The binder covered a patch on the IS66 family insertion sequence element accessory protein TnpB, made up of one face of a helix, the loop that follows it and nearby strand residues. The surface mixed polar side chains with oily and aromatic ones.

Target sequence: MILSSAIRAYVYAEAVDMRKSIDALGQIVAMSMGLNPLSGHVFVFIARRRDKAKLLVWDRHGFWVLYKRLERGRFADPARLAGNGIAMSELVAWLDGIDLSRVKRLPAVTASMVA

Starting binder, a 68-residue minibinder: QDLPSKVKYKTEEQVERAAEAAELFMNYLIKNGRADDEDGLTLAQLKRQQRRYRRFPRRNLRRLRRQQ

Co-folded model of the target and the binder:
């Protein structure tokens, strides 16, 4: 449970061409987001029309790309989600079309508060 | 190419984090490259990008130090 909650989803604030390669998406993670694409965290890229999303995930053996196309509607604006990452439960909700700006979260406990 | 064309770092810490991340990832790609794969880059492209990423931090640090 605790180890699975350590995995975060990081949403890239700018739109991305869905034709970008795994290598190109990984380079965005490194150069633009300053994060490690091999970390095991989930990195989320959204098309300009916000009708498509690619999730880049490293699993020790390789890269996965999870690709979702909405047949109707749009994902919420990624700029609101960019930053320190979101929990995996929040990512799943967002991918289901839930507006995270209206969802109340339990307080996070930091290492300084627990140590 | 695949280099983020508009990355504008605001702090030296951001430059250093991006440089470290890029170095690690470019070394991984060069060692494990998939040049003949539709999802990969050629070795020549990767090495060109690696050289650019190695120069990028120095250029940005000079700019930030001049302005701050």
């Amino acid at each position: 449970m605790i180890l699975s909650s350590a995995i975060r989803a990081y949403v890239y604030a700018e739109a991305v061409d869905m034709r970008k390669s795994i290598d190109a998406l990984g380079q965005i993670v490194a150069m633009s987001m300053g994060l490690n694409p091999l970390s095991g965290h989930v990195f989320v890229f959204i098309a300009r029309r916000r009708d498509k999303a690619k999730l880049l995930v490293w699993d020790r053996h390789g890269f996965w790309v999870l690709y979702k196309r909405l047949e109707r509607g749009r994902f919420a604006d990624p700029a609101r989600l960019a930053g320190n990452g979101i929990a995996m439960s929040e990512l799943v909700a967002w991918l289901d079309g839930i507006d995270l700006s209206r969802v109340k979260r339990l307080p996070a406990v930091t290492a300084s508060m627990v140590a | 190419q695949d280099l983020p064309s508009k990355v504008k770092y605001k702090t030296e810490e951001q430059v250093e984090r991006a440089a470290e991340a890029a170095e690690l990832f470019m070394n991984y790609l060069i060692k494990n490259g998939r040049a003949d794969d539709e999802d990969g880059l050629t070795l020549a492209q990767l090495k060109r990008q690696q050289r650019r990423y190695r120069r990028f931090p120095r250029r940005n640090l000079r700019r930030l130090r001049r302005q701050q």

All structures and binding outcomes here were computed, and none has been checked by experiment. Each design put one mutation into the baseline, the best binder up to that point.

At the start, the binder's second helix lay across the patch, with its Phe25 against the target's Gly26, Gln27, Pro37, Leu38 and Phe63. Residues from all three binder helices touched the target's Met31.

## Design 1: P57F

P57F gave a binder predicted to be better than the starting one. Pro57, in the binder's third helix, had made no steady contact with the target, whereas Phe57 packed against the target's Met31, although the binder's Ala18 loosened its contact there. Aromatic rings pair well with methionine, and removing a proline may also have steadied the helix. P57F entered the baseline.

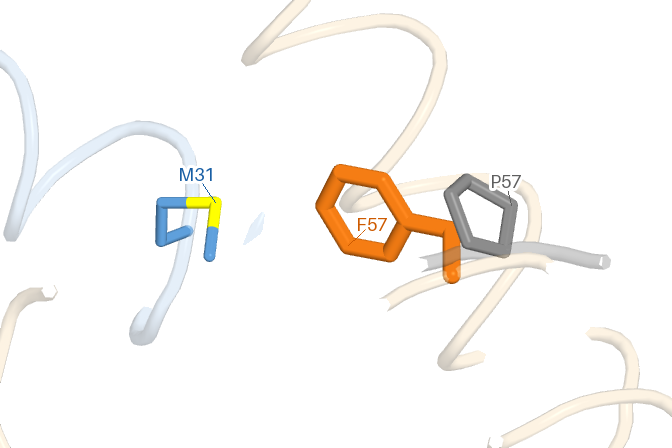
P57F beside the target's Met31, with the old side chain in gray, the new one in orange and target residues in blue. These views use one predicted model apiece and draw its polar contacts as dashes; the text counts only contacts that most of the models share.

## Design 2: F57M

Following F57M, the binder was expected to bind far less tightly. Unlike the ring, Met57 found no lasting contact with the target's Met31. The binder's Phe56 also left Met31 and its Tyr53 left the target's Gln27, while its Leu41 picked up the target's Asp23. Since methionine suits helices, the result suggested that Phe57 offered more than the removal of proline. Phe57 stayed.

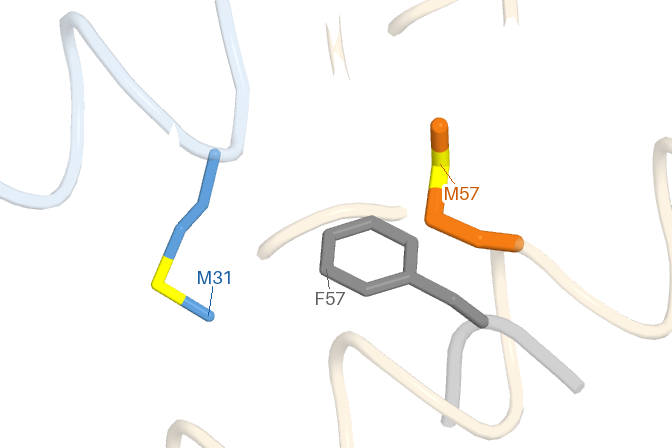
F57M near the target's Met31.

## Design 3: A18V

A18V probably left the binder much weaker, according to the prediction. Ala18, in the second helix, had only grazed the target's Ala30, Met31 and Gly34, and with valine the complex could not be modelled reliably. A light contact need not mean spare room: the branched side chain may have crowded the spot where the helices approached each other.

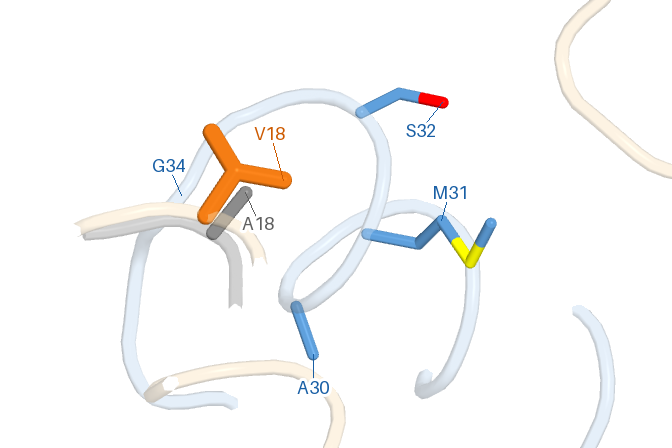
A18V with the target's Ala30, Met31, Ser32 and Gly34.

## Design 4: R17Y

The R17Y variant seemed, in the model, to bind far less strongly than the baseline. Arg17 of the second helix had just brushed the target's Gly34, and the tyrosine version had no dependable placement. So faint a contact did not explain the loss, though the mutation did trade a flexible, charged side chain for a stiff ring.

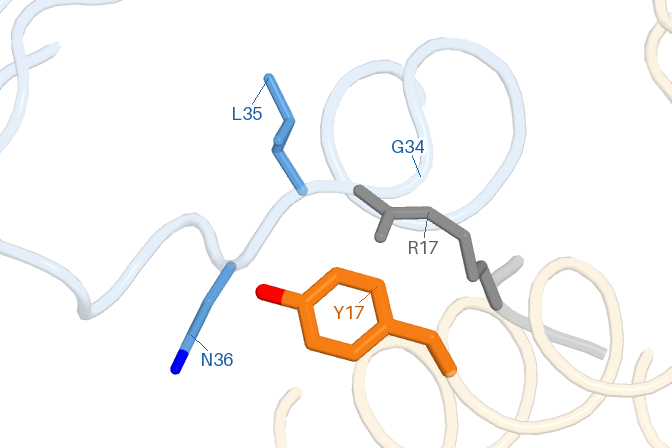
R17Y beside the target's Gly34, Leu35 and Asn36.

## Design 5: L29Y

Against the target, the L29Y variant was predicted to perform far worse than the baseline. Leu29, further along the second helix, had rested on the target's Asp23. With tyrosine, no trustworthy binding arrangement emerged. Its hydroxyl could in principle bond to an aspartate, but the ring may have been too bulky and rigid to fit.

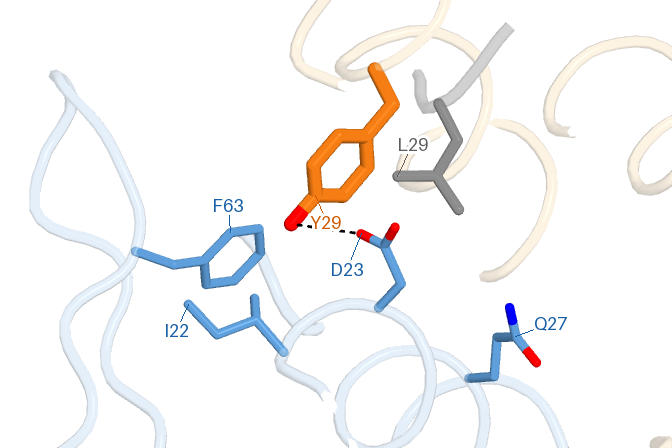
L29Y among the target's Ile22, Asp23, Gln27 and Phe63.

## Design 6: Y28F

After Y28F, the binder was computed to bind more loosely. Tyr28, in the second helix, had lain against the target's Leu38, Trp58 and Phe63, a hydrophobic cluster well suited to a ring. Phe28 kept Leu38 and Trp58 but lost Phe63. No hydrogen bond to the target had been seen, so the hydroxyl perhaps helped by extending or positioning the side chain. Tyr28 stayed.

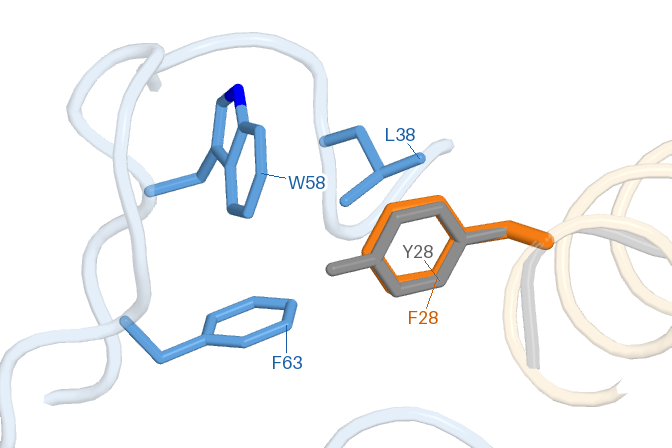
Y28F with the target's Leu38, Trp58 and Phe63.

## Design 7: F25M

F25M made for a much poorer predicted binder than the baseline. The binder's Phe25 had nestled among the target's Gly26, Gln27, Pro37 and Phe63, and methionine yielded no convincing complex. Glycine leaves a hollow on a helix surface that a flat ring can cover, and a flexible chain, however hydrophobic, probably could not fill it in the same way.

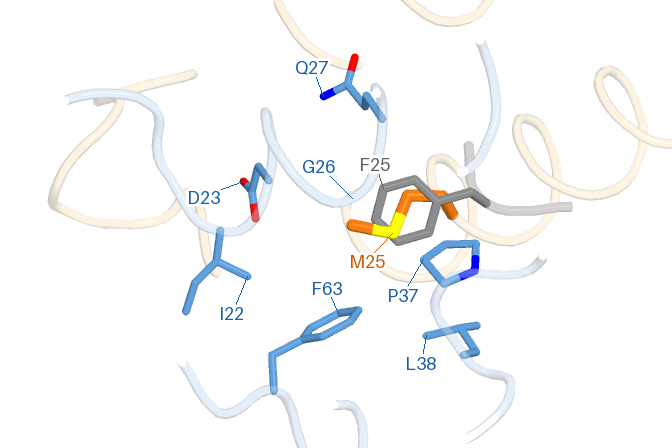
F25M amid target residues including Gly26, Gln27, Pro37 and Phe63.

## Design 8: Q49Y

With Q49Y, the binder was expected to hold the target far less tightly. Gln49, in the third helix, had formed a hydrogen bond with the target's Gln27, and the variant could not be placed with any certainty. Glutamine amides both donate and accept hydrogen bonds, and the larger tyrosine may have broken that pairing and crowded its neighbours.

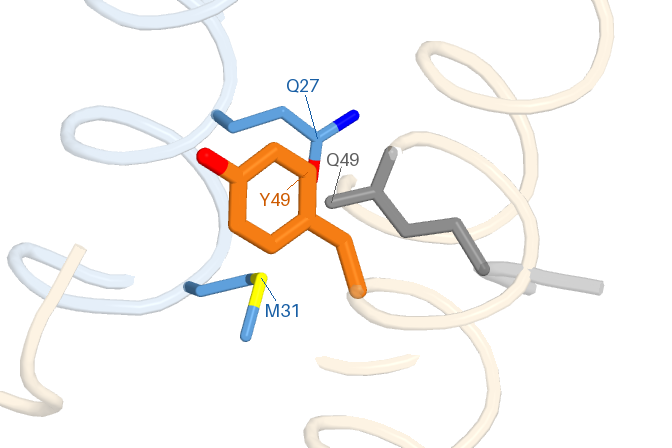
Q49Y near the target's Gln27 and Met31.

## Design 9: A22T

A22T probably tightened binding, as modelled. Ala22, in the second helix, had packed against the target's Met31, while Thr22 made a hydrogen bond to that residue's backbone. The binder's Leu3 also reached Met31, and its Lys6 met the target's Glu14. Threonine apparently added a polar group while remaining small enough to fit. A22T joined P57F in the baseline.

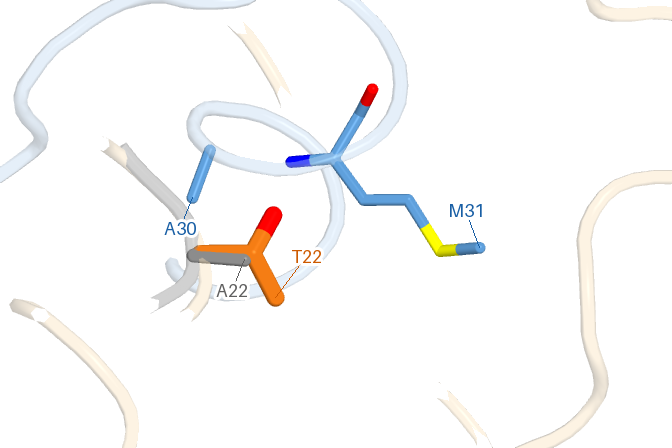
A22T beside the target's Ala30 and Met31.

## Design 10: F25E

The F25E variant appeared to bind much less strongly than the baseline in the prediction. The ring's contacts with the target's Gly26, Gln27, Pro37 and Phe63 gave way to a complex too uncertain to interpret. Besides lacking a ring, glutamate would have brought negative charge into a largely nonpolar site near the target's Asp23.

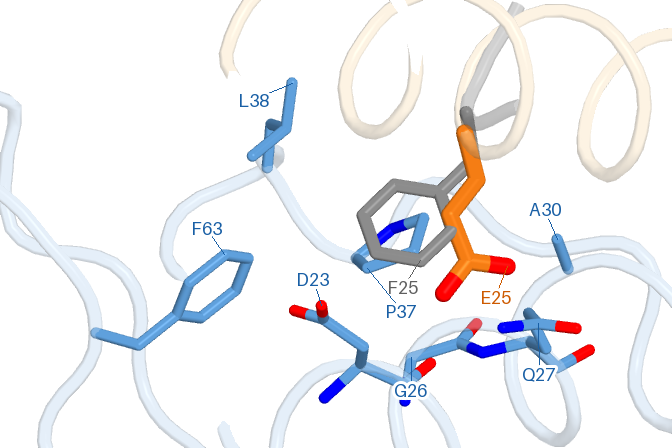
F25E, laid onto the earlier design's pose, with target residues including Asp23, Gly26, Pro37 and Phe63.

## Design 11: F25K

The F25K variant's computed performance against the target fell far below the baseline's. Lysine gave no credible binding arrangement in place of the ring's packing around the target's Gly26 and Pro37. Both charges and neutral methionine had now fared badly, pointing to the missing ring as the shared cause.

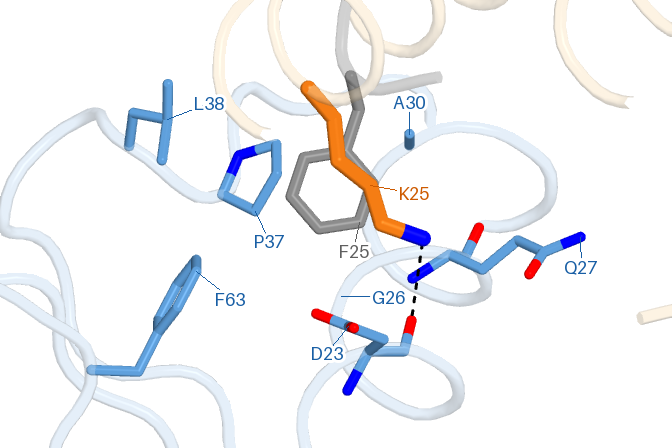
F25K among target residues including Gly26, Gln27, Pro37 and Phe63.

## Design 12: F56Y

After F56Y, the binder was predicted to bind about as before. In the third helix, Tyr56 leaned on the target's Met31 just as Phe56 had. Elsewhere, the binder's Ser5 gained a hydrogen bond to the target's Ser32, and its Lys6 lost the target's Glu14. Either ring seemed adequate, and the baseline kept Phe56.

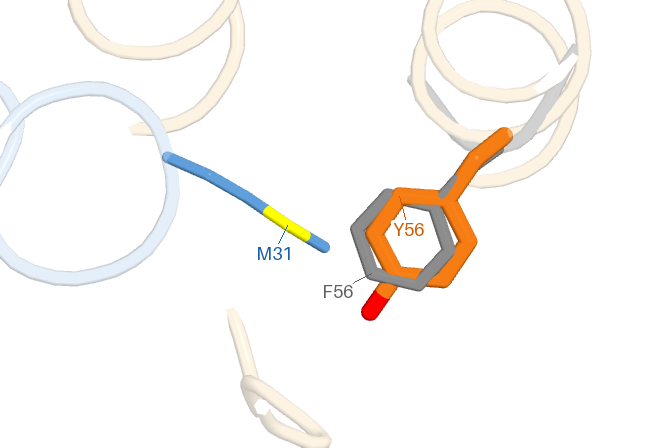
F56Y next to the target's Met31.

## Design 13: F25I

F25I gave a far poorer binder than the baseline, by prediction. Where phenylalanine had spanned the target's Gly26, Gln27, Pro37 and Phe63, isoleucine produced no reliable complex. It is strongly hydrophobic but short and branched, which reinforced the inference that this site needed a ring's shape and reach.

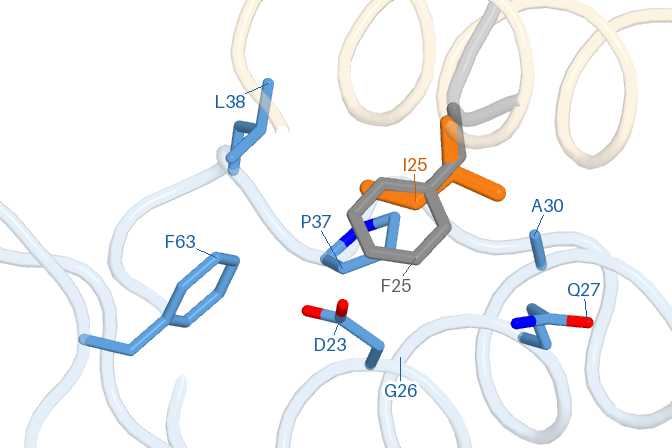
F25I, laid onto the earlier design's pose, with target residues including Gly26, Gln27, Pro37 and Phe63.

## Design 14: L29R

Following L29R, the binder was expected to bind more tightly. Leu29 had by now been packing against the target's Asp23 and Gln27. Arg29 kept the packing on Asp23, formed a salt bridge with it and hydrogen-bonded to Gln27, so a flexible, positive side chain seemed to suit these polar partners better.

The binder's Phe25 also gained the target's Asp23. At the target's Met31, the binder's Ala18 returned, its Thr22 traded the hydrogen bond for packing, and its Leu3 withdrew. The binder's Lys6 left the target's Glu14. L29R was carried forward.

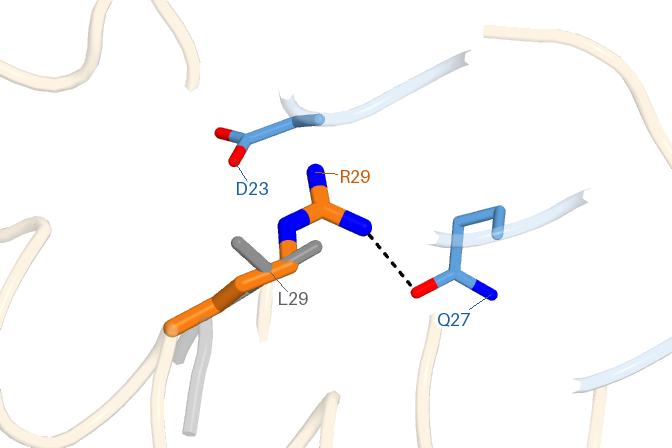
L29R with the target's Asp23 and Gln27.

## Design 15: A21G

A21G probably left the binder looser, as computed. Ala21, in the second helix, had sat against the target's Ala30, which Gly21 scarcely reached. Losing the methyl group likely cost a small hydrophobic contact, and glycine also tends to destabilize helices. Ala21 stayed.

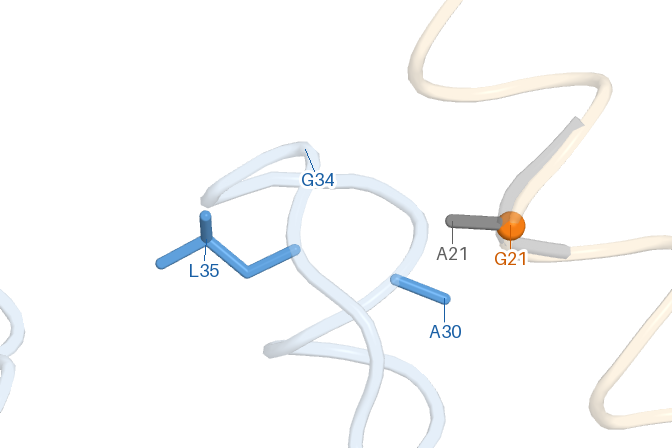
A21G near the target's Ala30, Gly34 and Leu35.

## Design 16: P4M

It seemed from the model that the P4M variant bound more strongly than the baseline. Pro4, in the first helix, had packed against the target's Met31, yet Met4 only skimmed it. Instead, the binder's Leu3 settled onto the target's Gln27 and Met31. The benefit was therefore probably indirect, with the loss of proline letting this end of the chain shift. P4M entered the baseline.

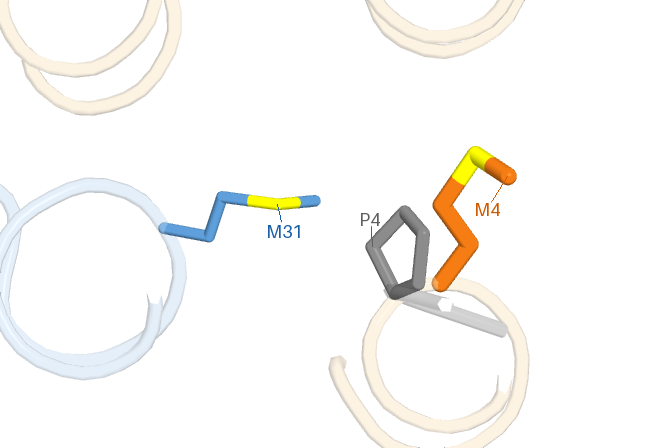
P4M beside the target's Met31.

## Design 17: R29F

The R29F variant was predicted to perform far worse against the target than the baseline. Phenylalanine could supply neither Arg29's salt bridge to the target's Asp23 nor its hydrogen bond to the target's Gln27, and no dependable complex was found. Because leucine had been tolerated and tyrosine had not, ring bulk probably mattered beyond the lost charge.

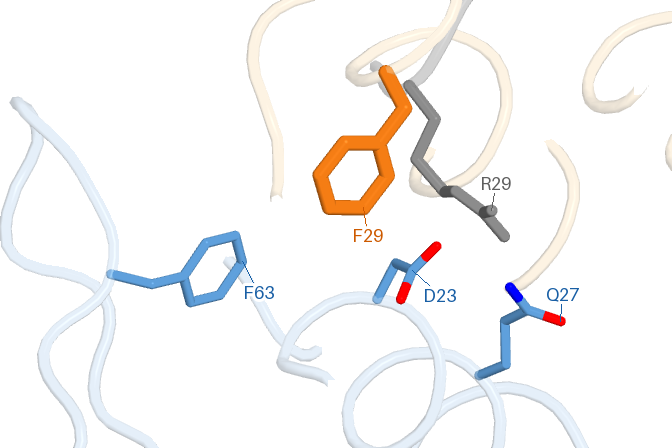
R29F with the target's Asp23, Gln27 and Phe63.

## Design 18: A21N

After A21N, modelled binding was roughly unchanged. Asn21 kept alanine's contact with the target's Ala30, reached the target's Leu35 and Asn36, and hydrogen-bonded to the backbone of its Gly34 and Asn36. The cost of stripping water from the amide may have offset these gains. The baseline kept Ala21.

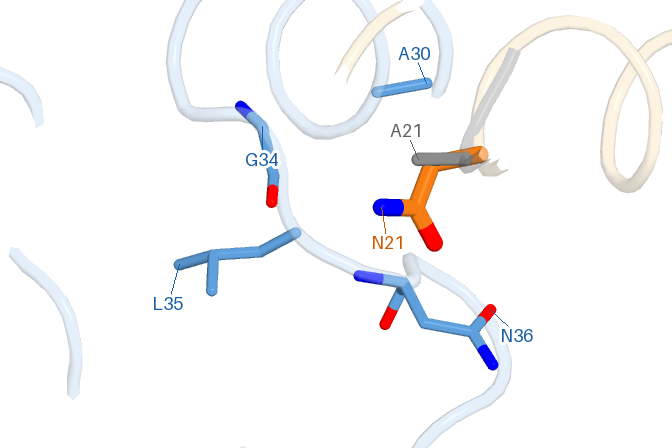
A21N with the target's Ala30, Gly34, Leu35 and Asn36.

## Design 19: T22I

T22I probably weakened binding, in the prediction. Thr22 had packed against the target's Met31, and Ile22 spread onto its Gln27 and Ala30 as well. However, the binder's Val7 lost the target's Ser32, and its Arg29 lost the hydrogen bond to Gln27. The larger side chain may have pushed its neighbours out of position. Thr22 stayed.

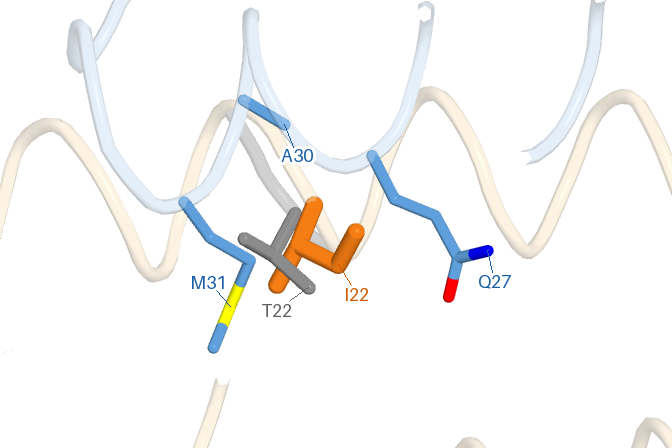
T22I against the target's Gln27, Ala30 and Met31.

## What the target wanted from a binder

The best binder overall was design 16, carrying P4M, A22T, L29R and P57F. It was predicted to bind far better than the starting design, with a confidently modelled interface.

Final sequence: QDLMSKVKYKTEEQVERAAEATELFMNYRIKNGRADDEDGLTLAQLKRQQRRYRRFFRRNLRRLRRQQ

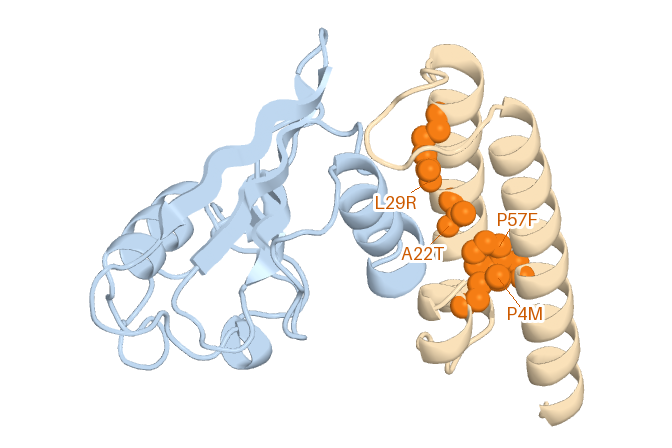
The whole final complex, with the target in pale blue, the binder in pale orange and the side chains that differ from the start as orange spheres.

The predictions favored aromatic rings on the target's hydrophobic spots: the binder's Phe25 over the target's Gly26, Pro37 and Phe63, and its Tyr28 against the target's Leu38, Trp58 and Phe63. Around the target's Met31, they favored phenylalanine at binder position 57 and either phenylalanine or tyrosine at 56, alongside the binder's Tyr53 and Leu3. Methionine was preferred to proline at binder position 4.

Facing the target's polar Asp23 and Gln27, they favored arginine at binder position 29 and glutamine over tyrosine at 49, although Gln49's hydrogen bond was absent from the final model. Where the helices came close, modest side chains did best: alanine at binder position 18, alanine or asparagine at 21, and threonine at 22.

In the binder, the predictions argued against giving up the rings at 25 or 57, dropping the hydroxyl at 28, placing rings at 17, 29 or 49, and using valine at 18, glycine at 21 or isoleucine at 22.